# Engineering a minibinder against a bacterial histidine kinase

The target was a bacterial histidine kinase, represented by this sequence: MSRQPISGQQLFDRKLDPSTQALTLADVRRPDTPLVYVNSGFEKMTGYTRMDAVGRNCRFLQGPETSAEAVTQMRSAIAANRPLIIDVLNYRRDGSAFWNRLSLTPVKGVDGQATHYIGIQSDISRMRALHDRLHEIALDLARANILALD

The starting minibinder was: SESSDERIARNRARLKERLGDDFEGVPEEVFEDFPEMSPEIRKDPEAARISEAIGQAFQNQLNAIDPNSEEAQQVKIGRAAVFVELAE

All structures and binding outcomes described here were computed, and none was measured.

## Helix 5 and the binder scaffold

The first mutation, Ala53→Leu, replaced an alanine in binder helix 5 that rested against Val107, on a strand of the target. Applied to the starting binder, it was predicted to be highly detrimental to binding. The variant could not be placed reliably on the target, suggesting that leucine needed more room than the site offered. The starting design remained the parent.

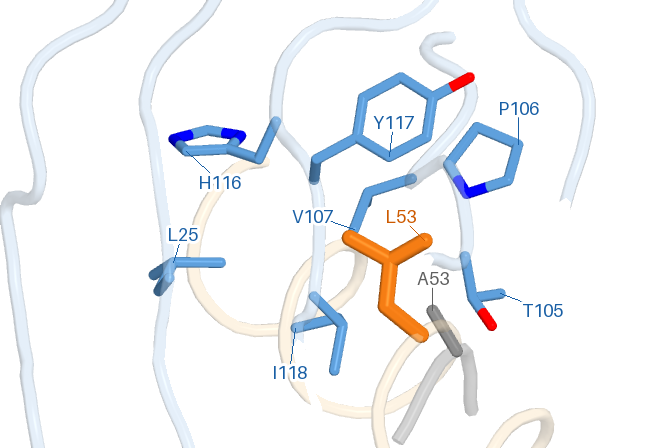
Ala53→Leu is laid onto the parent's pose, with the old side chain gray, the new one orange, and target residues including Thr105, Val107 and Ile118 blue. Here and below, any dashes link polar atoms that lie close in one sampled model; some don't hold up in repeat predictions, and the text doesn't count them.

Ala53→Ile set a β-branched side chain in place of the same methyl group beside target Val107. This variant was expected to lose much of its affinity and was discarded. Again no dependable binding mode emerged, so the difficulty probably lay in bulk, wherever the side chain branched.

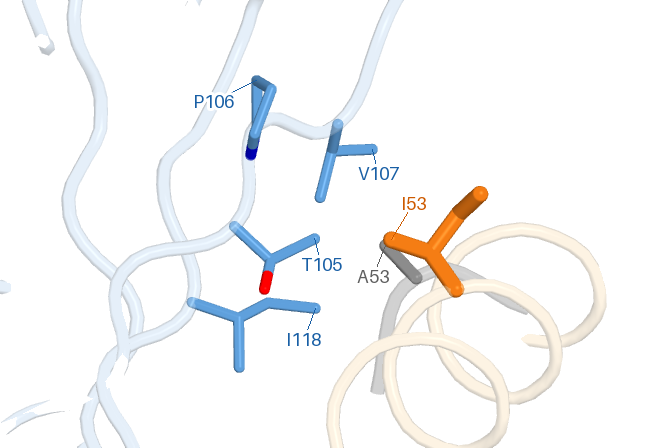
Ala53→Ile is shown beside target Thr105, Pro106, Val107 and Ile118.

Arg18→Lys exchanged one positive residue for another in binder helix 1, where the arginine had no lasting contact with the target. Following this mutation, the binder was predicted to bind more tightly, and the variant became the parent. The lysine also stayed clear of the target, so the contacts did not explain the gain.

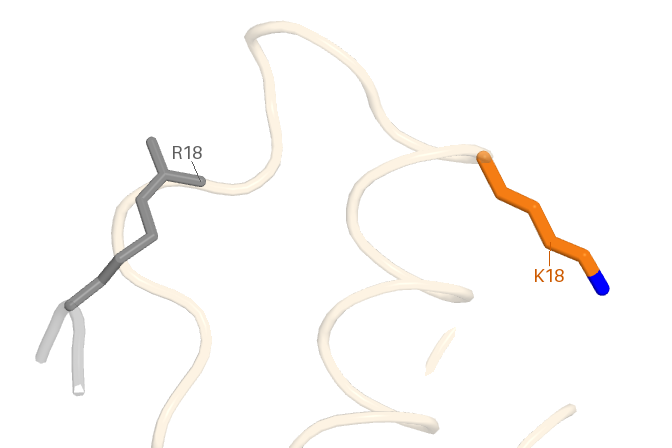
Arg18→Lys is shown with the old binder laid onto the new pose and no target residue close enough to draw.

## Position 61 and the face of helices 5 and 6

Gln61→Phe/Arg79→Leu altered both helices. Binder Gln61 had lain against target Ser103 and Ile120 and hydrogen-bonded to Ser122, while binder Arg79 only grazed target Gln21. In the prediction, the variant's engagement with the target faded sharply, and the parent was kept. No credible complex was found. The loss of either polar side chain could have been responsible.

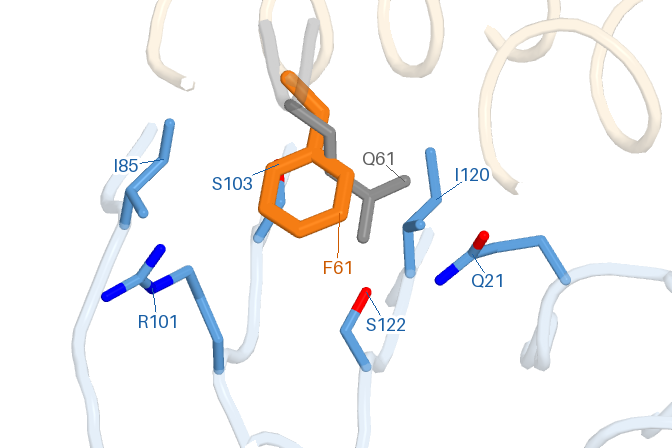
Gln61→Phe is shown among target residues including Arg101, Ser103, Ile120 and Ser122.

Gln61→Lys/Gln74→Asn replaced the same glutamine and shortened another, in helix 6, that brushed target Leu16, Thr20 and Gln21. The net result was greatly improved predicted binding, and this variant became the parent. Binder Lys61 hydrogen-bonded to target Gln21 and Ser122 and to the backbone of Arg101 and Ile120, while lying against Arg101, Ser103 and Ile120. Binder Asn74 settled against target Pro18 and Ser19, and binder Ile77 also reached that serine. Lysine plausibly suited the site because its methylene groups can cover a strand surface while its amino group donates hydrogen bonds, although this comparison could not divide the credit between the mutations.

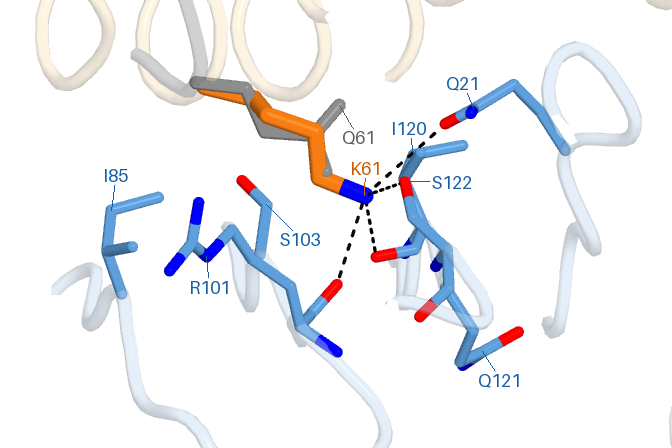
Gln61→Lys is shown with target residues including Gln21, Arg101, Ser103, Ile120 and Ser122.

Ala53→Ser/Ala80→Ile changed the alanine beside target Val107 and a helix 6 alanine outside the interface. The pair was instructive because it hardly moved predicted binding, and it was not adopted. Binder Ser53 still met target Val107, Ile80 found no partner, and binder Ala57 shifted its contact from target Ile120 to Thr105. Serine was apparently small enough for position 53.

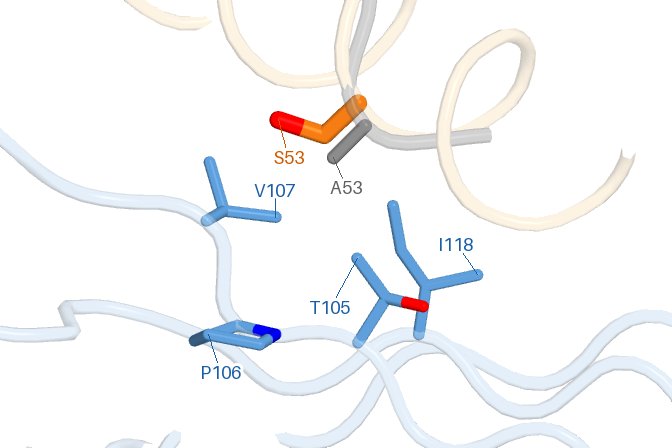
Ala53→Ser is shown beside target Thr105, Pro106, Val107 and Ile118.

Val82→Thr exchanged a methyl for a hydroxyl in helix 6, where the valine lightly touched target Gln21, Leu23 and Asn39. Applied to the parent, it was predicted to be very damaging to binding and was rejected. The threonine still skimmed target Leu23 and Asn39, but binder Lys61 lost its hydrogen bond to target Gln21 and its packing against Arg101. New contacts, including a salt bridge from binder Glu85 to target Arg50, did not compensate. A nonpolar residue at position 82 may have helped to seat the helices.

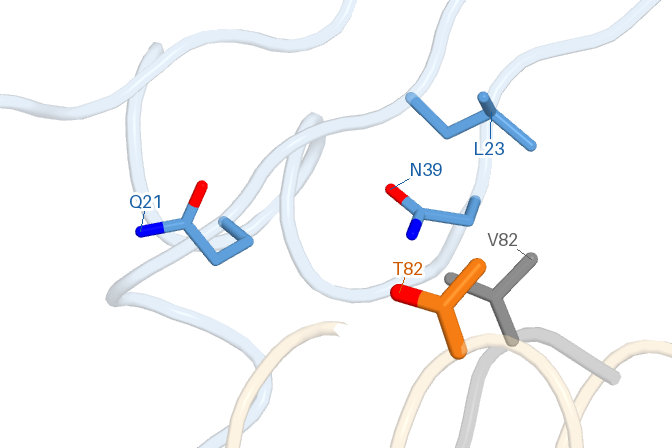
Val82→Thr is shown near target Gln21, Leu23 and Asn39.

## Helix 1 and the contacts near target Val107

Asp5→Ala removed a negative charge from helix 1, at a position with no persistent target contact. The variant was expected to keep roughly the affinity of the parent, which was retained. The alanine was equally uninvolved, and although binder Glu85 slipped away from target Asn39, that contact seemed to matter little.

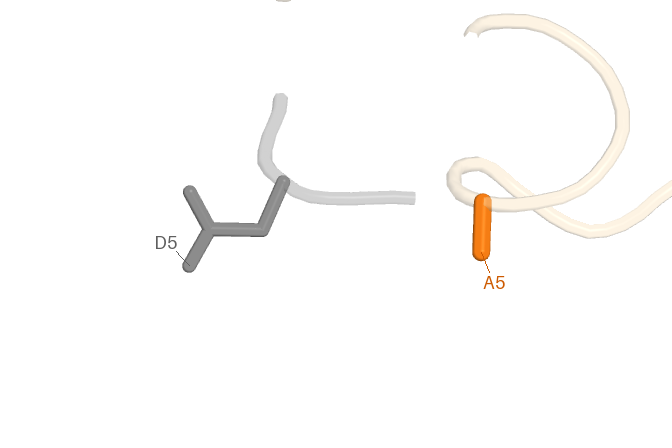
Asp5→Ala is shown with the old binder laid onto the new pose and no target residue within drawing range.

Ala53→Ser/Val82→Thr combined two earlier mutations, one facing target Val107 and the other near target Gln21, Leu23 and Asn39. Following these changes, the binder was predicted to bind far less tightly, and the pair was dropped. Binder Ser53 kept its contact and Thr82 hydrogen-bonded to target Asn39. However, binder Ala57 lost its backbone hydrogen bond to target Ser103, and binder Gln56 and Lys61 no longer lay against target Thr105 and Arg101, respectively. Threonine was the likelier cause, since it had been similarly costly alone.

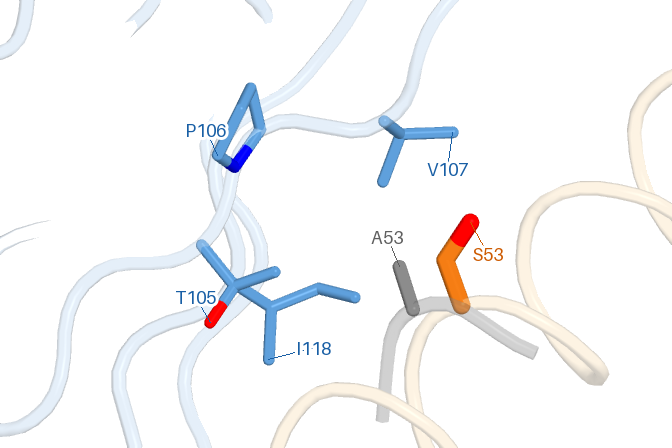
The Ala53→Ser mutation of this pair is shown with target Thr105, Pro106, Val107 and Ile118.

Ile50→Leu/Asn74→Tyr changed a helix 5 residue nestled against target Leu25 and Val107 and a helix 6 residue against target Pro18 and Ser19. The variant's modelled engagement weakened, so the parent stood. Binder Tyr74 kept the same partners, but Leu50 turned to target Ile118. Binder Glu46 lost its salt bridge to target Arg29, and binder Arg49 left target Gly109. These losses near position 50 suggested that isoleucine's shape mattered, though a cost from tyrosine could not be excluded.

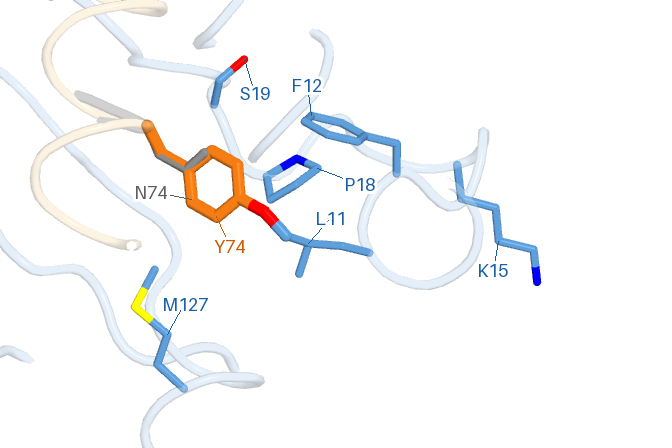
Asn74→Tyr is shown with target residues including Lys15, Pro18, Ser19 and Met127.

## Positions 57 to 65 and the end of helix 6

Gln59→Lys/Val84→Ile altered residues in helices 5 and 6, neither of which was in regular contact with the target. On balance, predicted binding was essentially unaffected, and the parent was kept. Neither new side chain engaged the target, which probably explained why the added charge and bulk were tolerated.

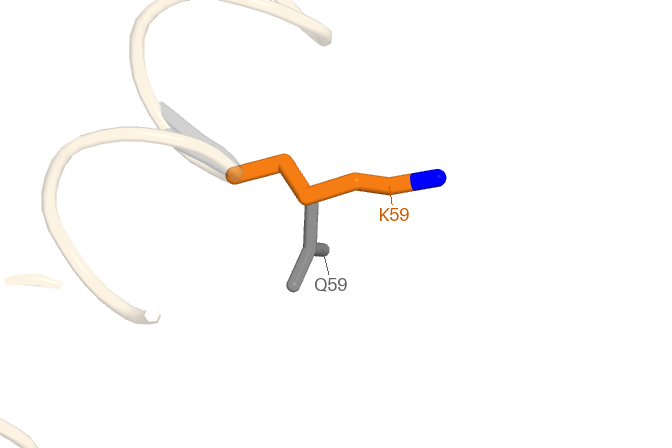
Gln59→Lys is shown with no target residue near enough to include.

Ala57→Gly/Glu85→Ser trimmed two side chains. Binder Ala57 had touched target Ile120 and made a backbone hydrogen bond to Ser103. Binder Glu85 had lain against target Asn39 and Ser40, hydrogen-bonding to the serine's side chain and backbone. The pair merited attention because it impaired predicted binding, and it was not kept. Gly57 preserved only the backbone bond, Ser85 no longer held the target, and the binder shifted, loosening its contacts with target Pro18, Ser19 and Gln21. Either truncation could have removed an anchor, and glycine may also have destabilized helix 5.

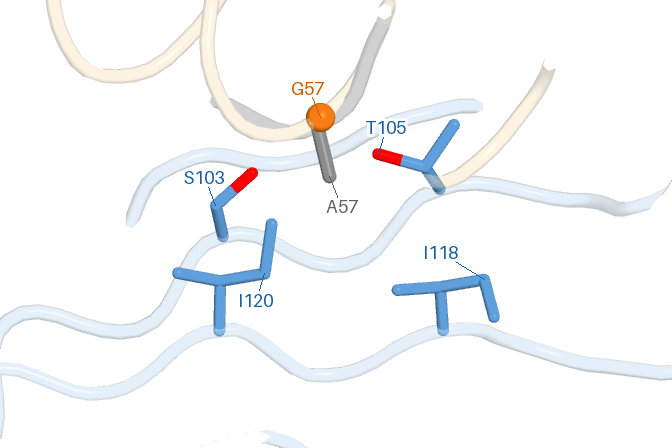
Ala57→Gly is shown opposite target Ser103, Thr105, Ile118 and Ile120.

Lys61→Phe/Ile65→Val replaced the lysine bonded to target Gln21, Arg101, Ile120 and Ser122, together with a loop residue that just reached target Arg101. In this parent, the pair was predicted to be detrimental to binding and was set aside. Binder Phe61 covered target Arg101, Ser103, Ile120 and Ser122 without hydrogen bonds, Val65 remained marginal, and binder Asn74 left target Pro18 and Ser19. The site thus had room for a ring, but packing probably could not replace the lysine's polar interactions.

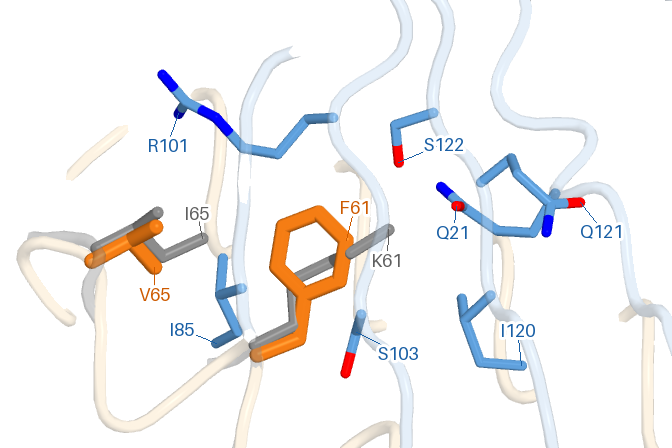
Lys61→Phe/Ile65→Val is shown with target residues including Gln21, Arg101, Ser103, Ile120 and Ser122.

## Helix 3 and the residues facing the target strands

Glu29→Phe replaced an acidic residue in helix 3 that lay outside the interface. The variant was expected to have about the parent's affinity and was not carried forward. The ring gained no stable target contact, so its hydrophobic surface presumably had nothing to contribute.

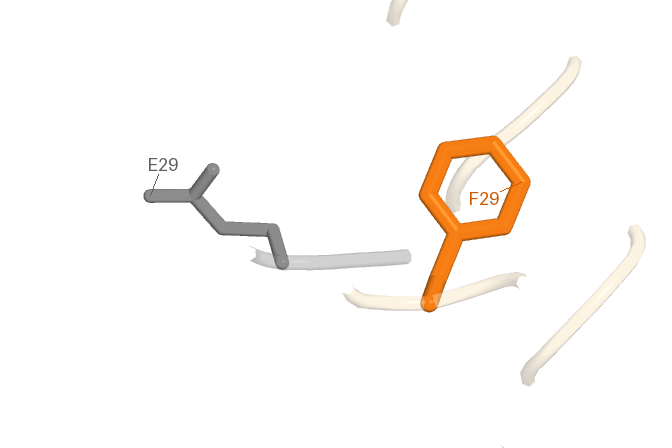
Glu29→Phe is shown with the old binder laid onto the new pose and no target residue close enough to appear.

Gln56→Ile changed a helix 5 residue that leaned on target Thr105. Following this mutation, the binder was predicted to bind about as tightly as the parent, which stayed in place. Isoleucine met the same threonine, suggesting that this contact neither required an amide nor rewarded greater hydrophobicity.

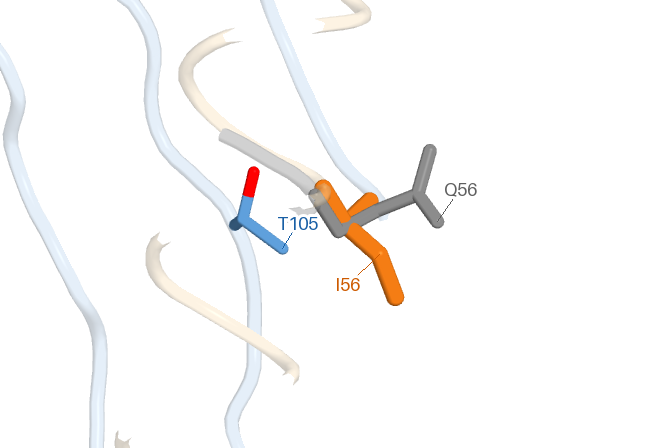
Gln56→Ile is shown next to target Thr105.

Ile54→Lys/Arg79→Gln replaced a helix 5 isoleucine lodged against target Leu23 and Ile118 and the arginine that grazed target Gln21. The variant's computed engagement fell steeply, and it was discarded. No trustworthy complex emerged. Burying a charge against hydrophobic side chains was a plausible cause, but Arg79 had also been replaced in an earlier variant that could not be placed, so its loss may have contributed.

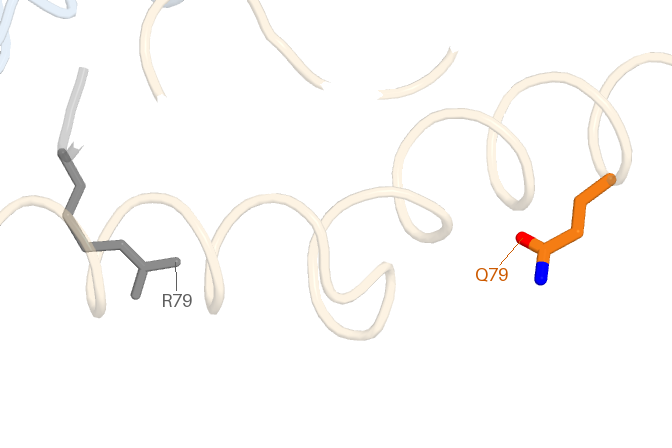
Arg79→Gln is shown with the variant laid onto the parent's pose and no target residue near enough to draw.

Glu32→Phe/Glu71→Val removed two acidic residues. Binder Glu32, in helix 3, had no regular target partner, whereas Glu71, in helix 6, formed a salt bridge with target Arg101 and touched Met127. The upshot was much poorer predicted binding, and the parent was retained. Phe32 stayed off the target, while Val71 only brushed the methionine. The missing salt bridge was the most direct explanation, although neither mutation was tested alone.

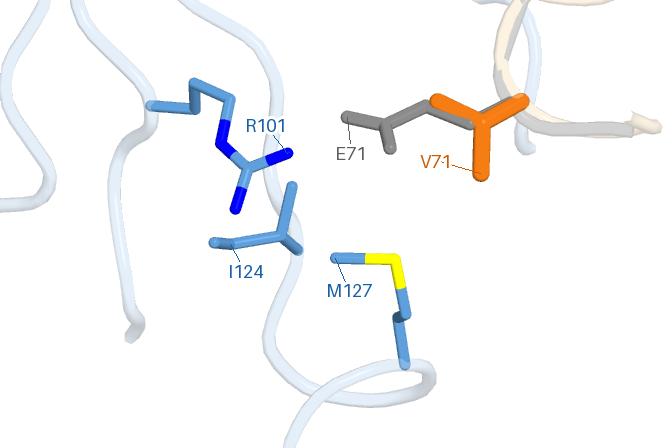
Glu71→Val is shown with target Arg101, Ile124 and Met127.

Ala53→Ile again enlarged the alanine facing target Val107, now in a parent carrying Lys18, Lys61 and Asn74. The repeat was informative because it still impaired predicted binding, though less severely, and it was rejected. This time a complex could be modelled, with Ile53 against target Val107 and Ile118. Binder Glu46 lost its salt bridge to target Arg29, and binder Arg49 and Ile50 parted from target Gly109 and Leu25, respectively. The larger side chain appeared to lever that end of helix 5 away.

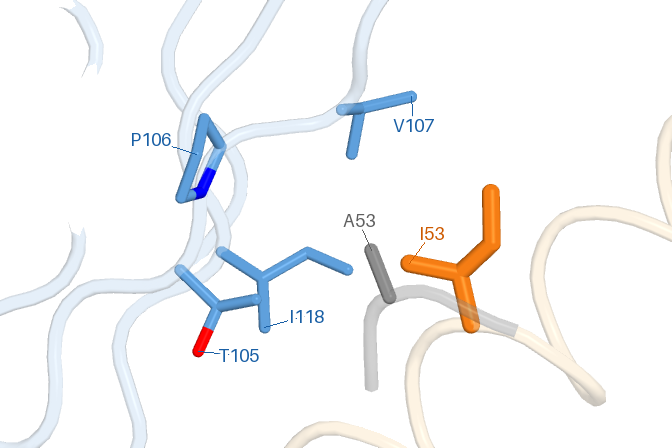
Ala53→Ile is shown in this parent with target Thr105, Pro106, Val107 and Ile118.

Lys61→Gln restored the original residue in place of the lysine that hydrogen-bonded to target Gln21, Ser122 and the backbone of Arg101 and Ile120. Applied to the parent, it was predicted to be strongly detrimental to binding and was not adopted. Glutamine kept only the packing against target Ser103 and Ile120 and the bond to Ser122, while binder Asn74 lost touch with target Ser19. Because Asn74 was still present, this reversion isolated a large contribution from lysine, most likely through its wider hydrogen-bond network.

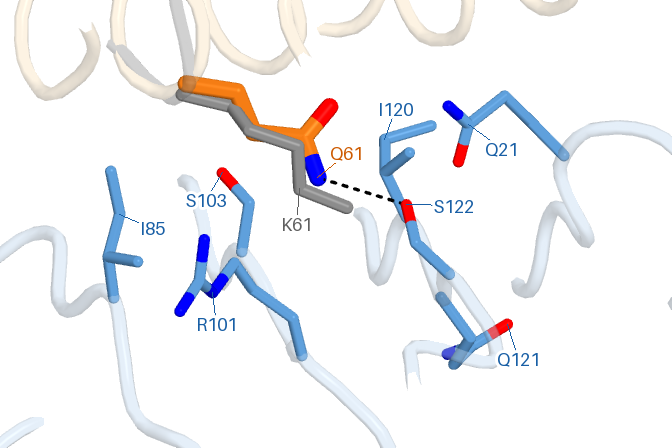
Lys61→Gln is shown among target residues including Gln21, Arg101, Ser103, Ile120 and Ser122.

## The interface as a whole

The best design was Arg18→Lys/Gln61→Lys/Gln74→Asn, which had a confidently modelled interface and was predicted to bind far better than the starting binder.

Its sequence was: SESSDERIARNRARLKEKLGDDFEGVPEEVFEDFPEMSPEIRKDPEAARISEAIGQAFQNKLNAIDPNSEEAQNVKIGRAAVFVELAE

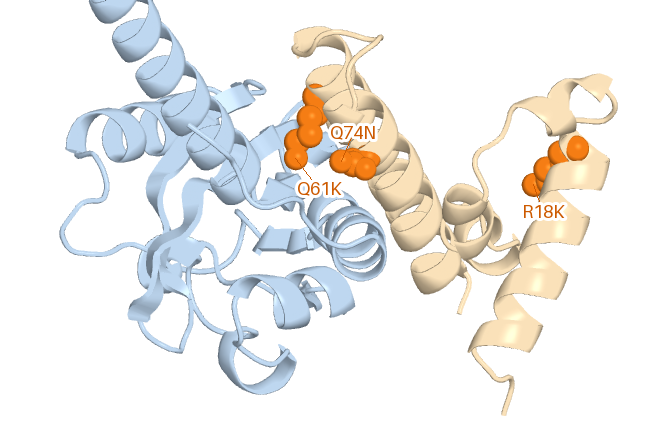
The whole complex is shown with the target pale blue, the binder pale orange, and the Arg18→Lys/Gln61→Lys/Gln74→Asn side chains as orange spheres.

The predictions favored a closely fitted nonpolar face on helix 5. Binder Ile50, Ile54, Ala57 and Phe58 covered target Leu23, Leu25, Val107, Ile118 and Ile120, and position 53 needed a small side chain, alanine or serine. On helix 6, binder Asn74 and Ile77 met the target's Pro18–Ser19 segment, binder Leu86 lay against target Leu23 and Tyr37, and position 82 preferred valine to threonine.

Among the polar contacts, the clearest preference was for lysine at binder position 61, where it could donate hydrogen bonds to both side chains and backbone of the target. The favored design also kept binder glutamates at positions 46, 71 and 85, paired with target Arg29, Arg101 and Ser40, respectively, although none was mutated alone. Lysine was preferred at binder position 18 for no evident structural reason.

The predictions argued against bulk at position 53 and a hydroxyl at 82. Less certainly, because the evidence came from paired mutations, they disfavored leucine at 50, a charge at 54, shortened side chains at 57, 71 or 85, and replacement of binder Arg79. The substitutions tried at positions 5, 29, 56, 59, 80 and 84 left predicted binding about where it was.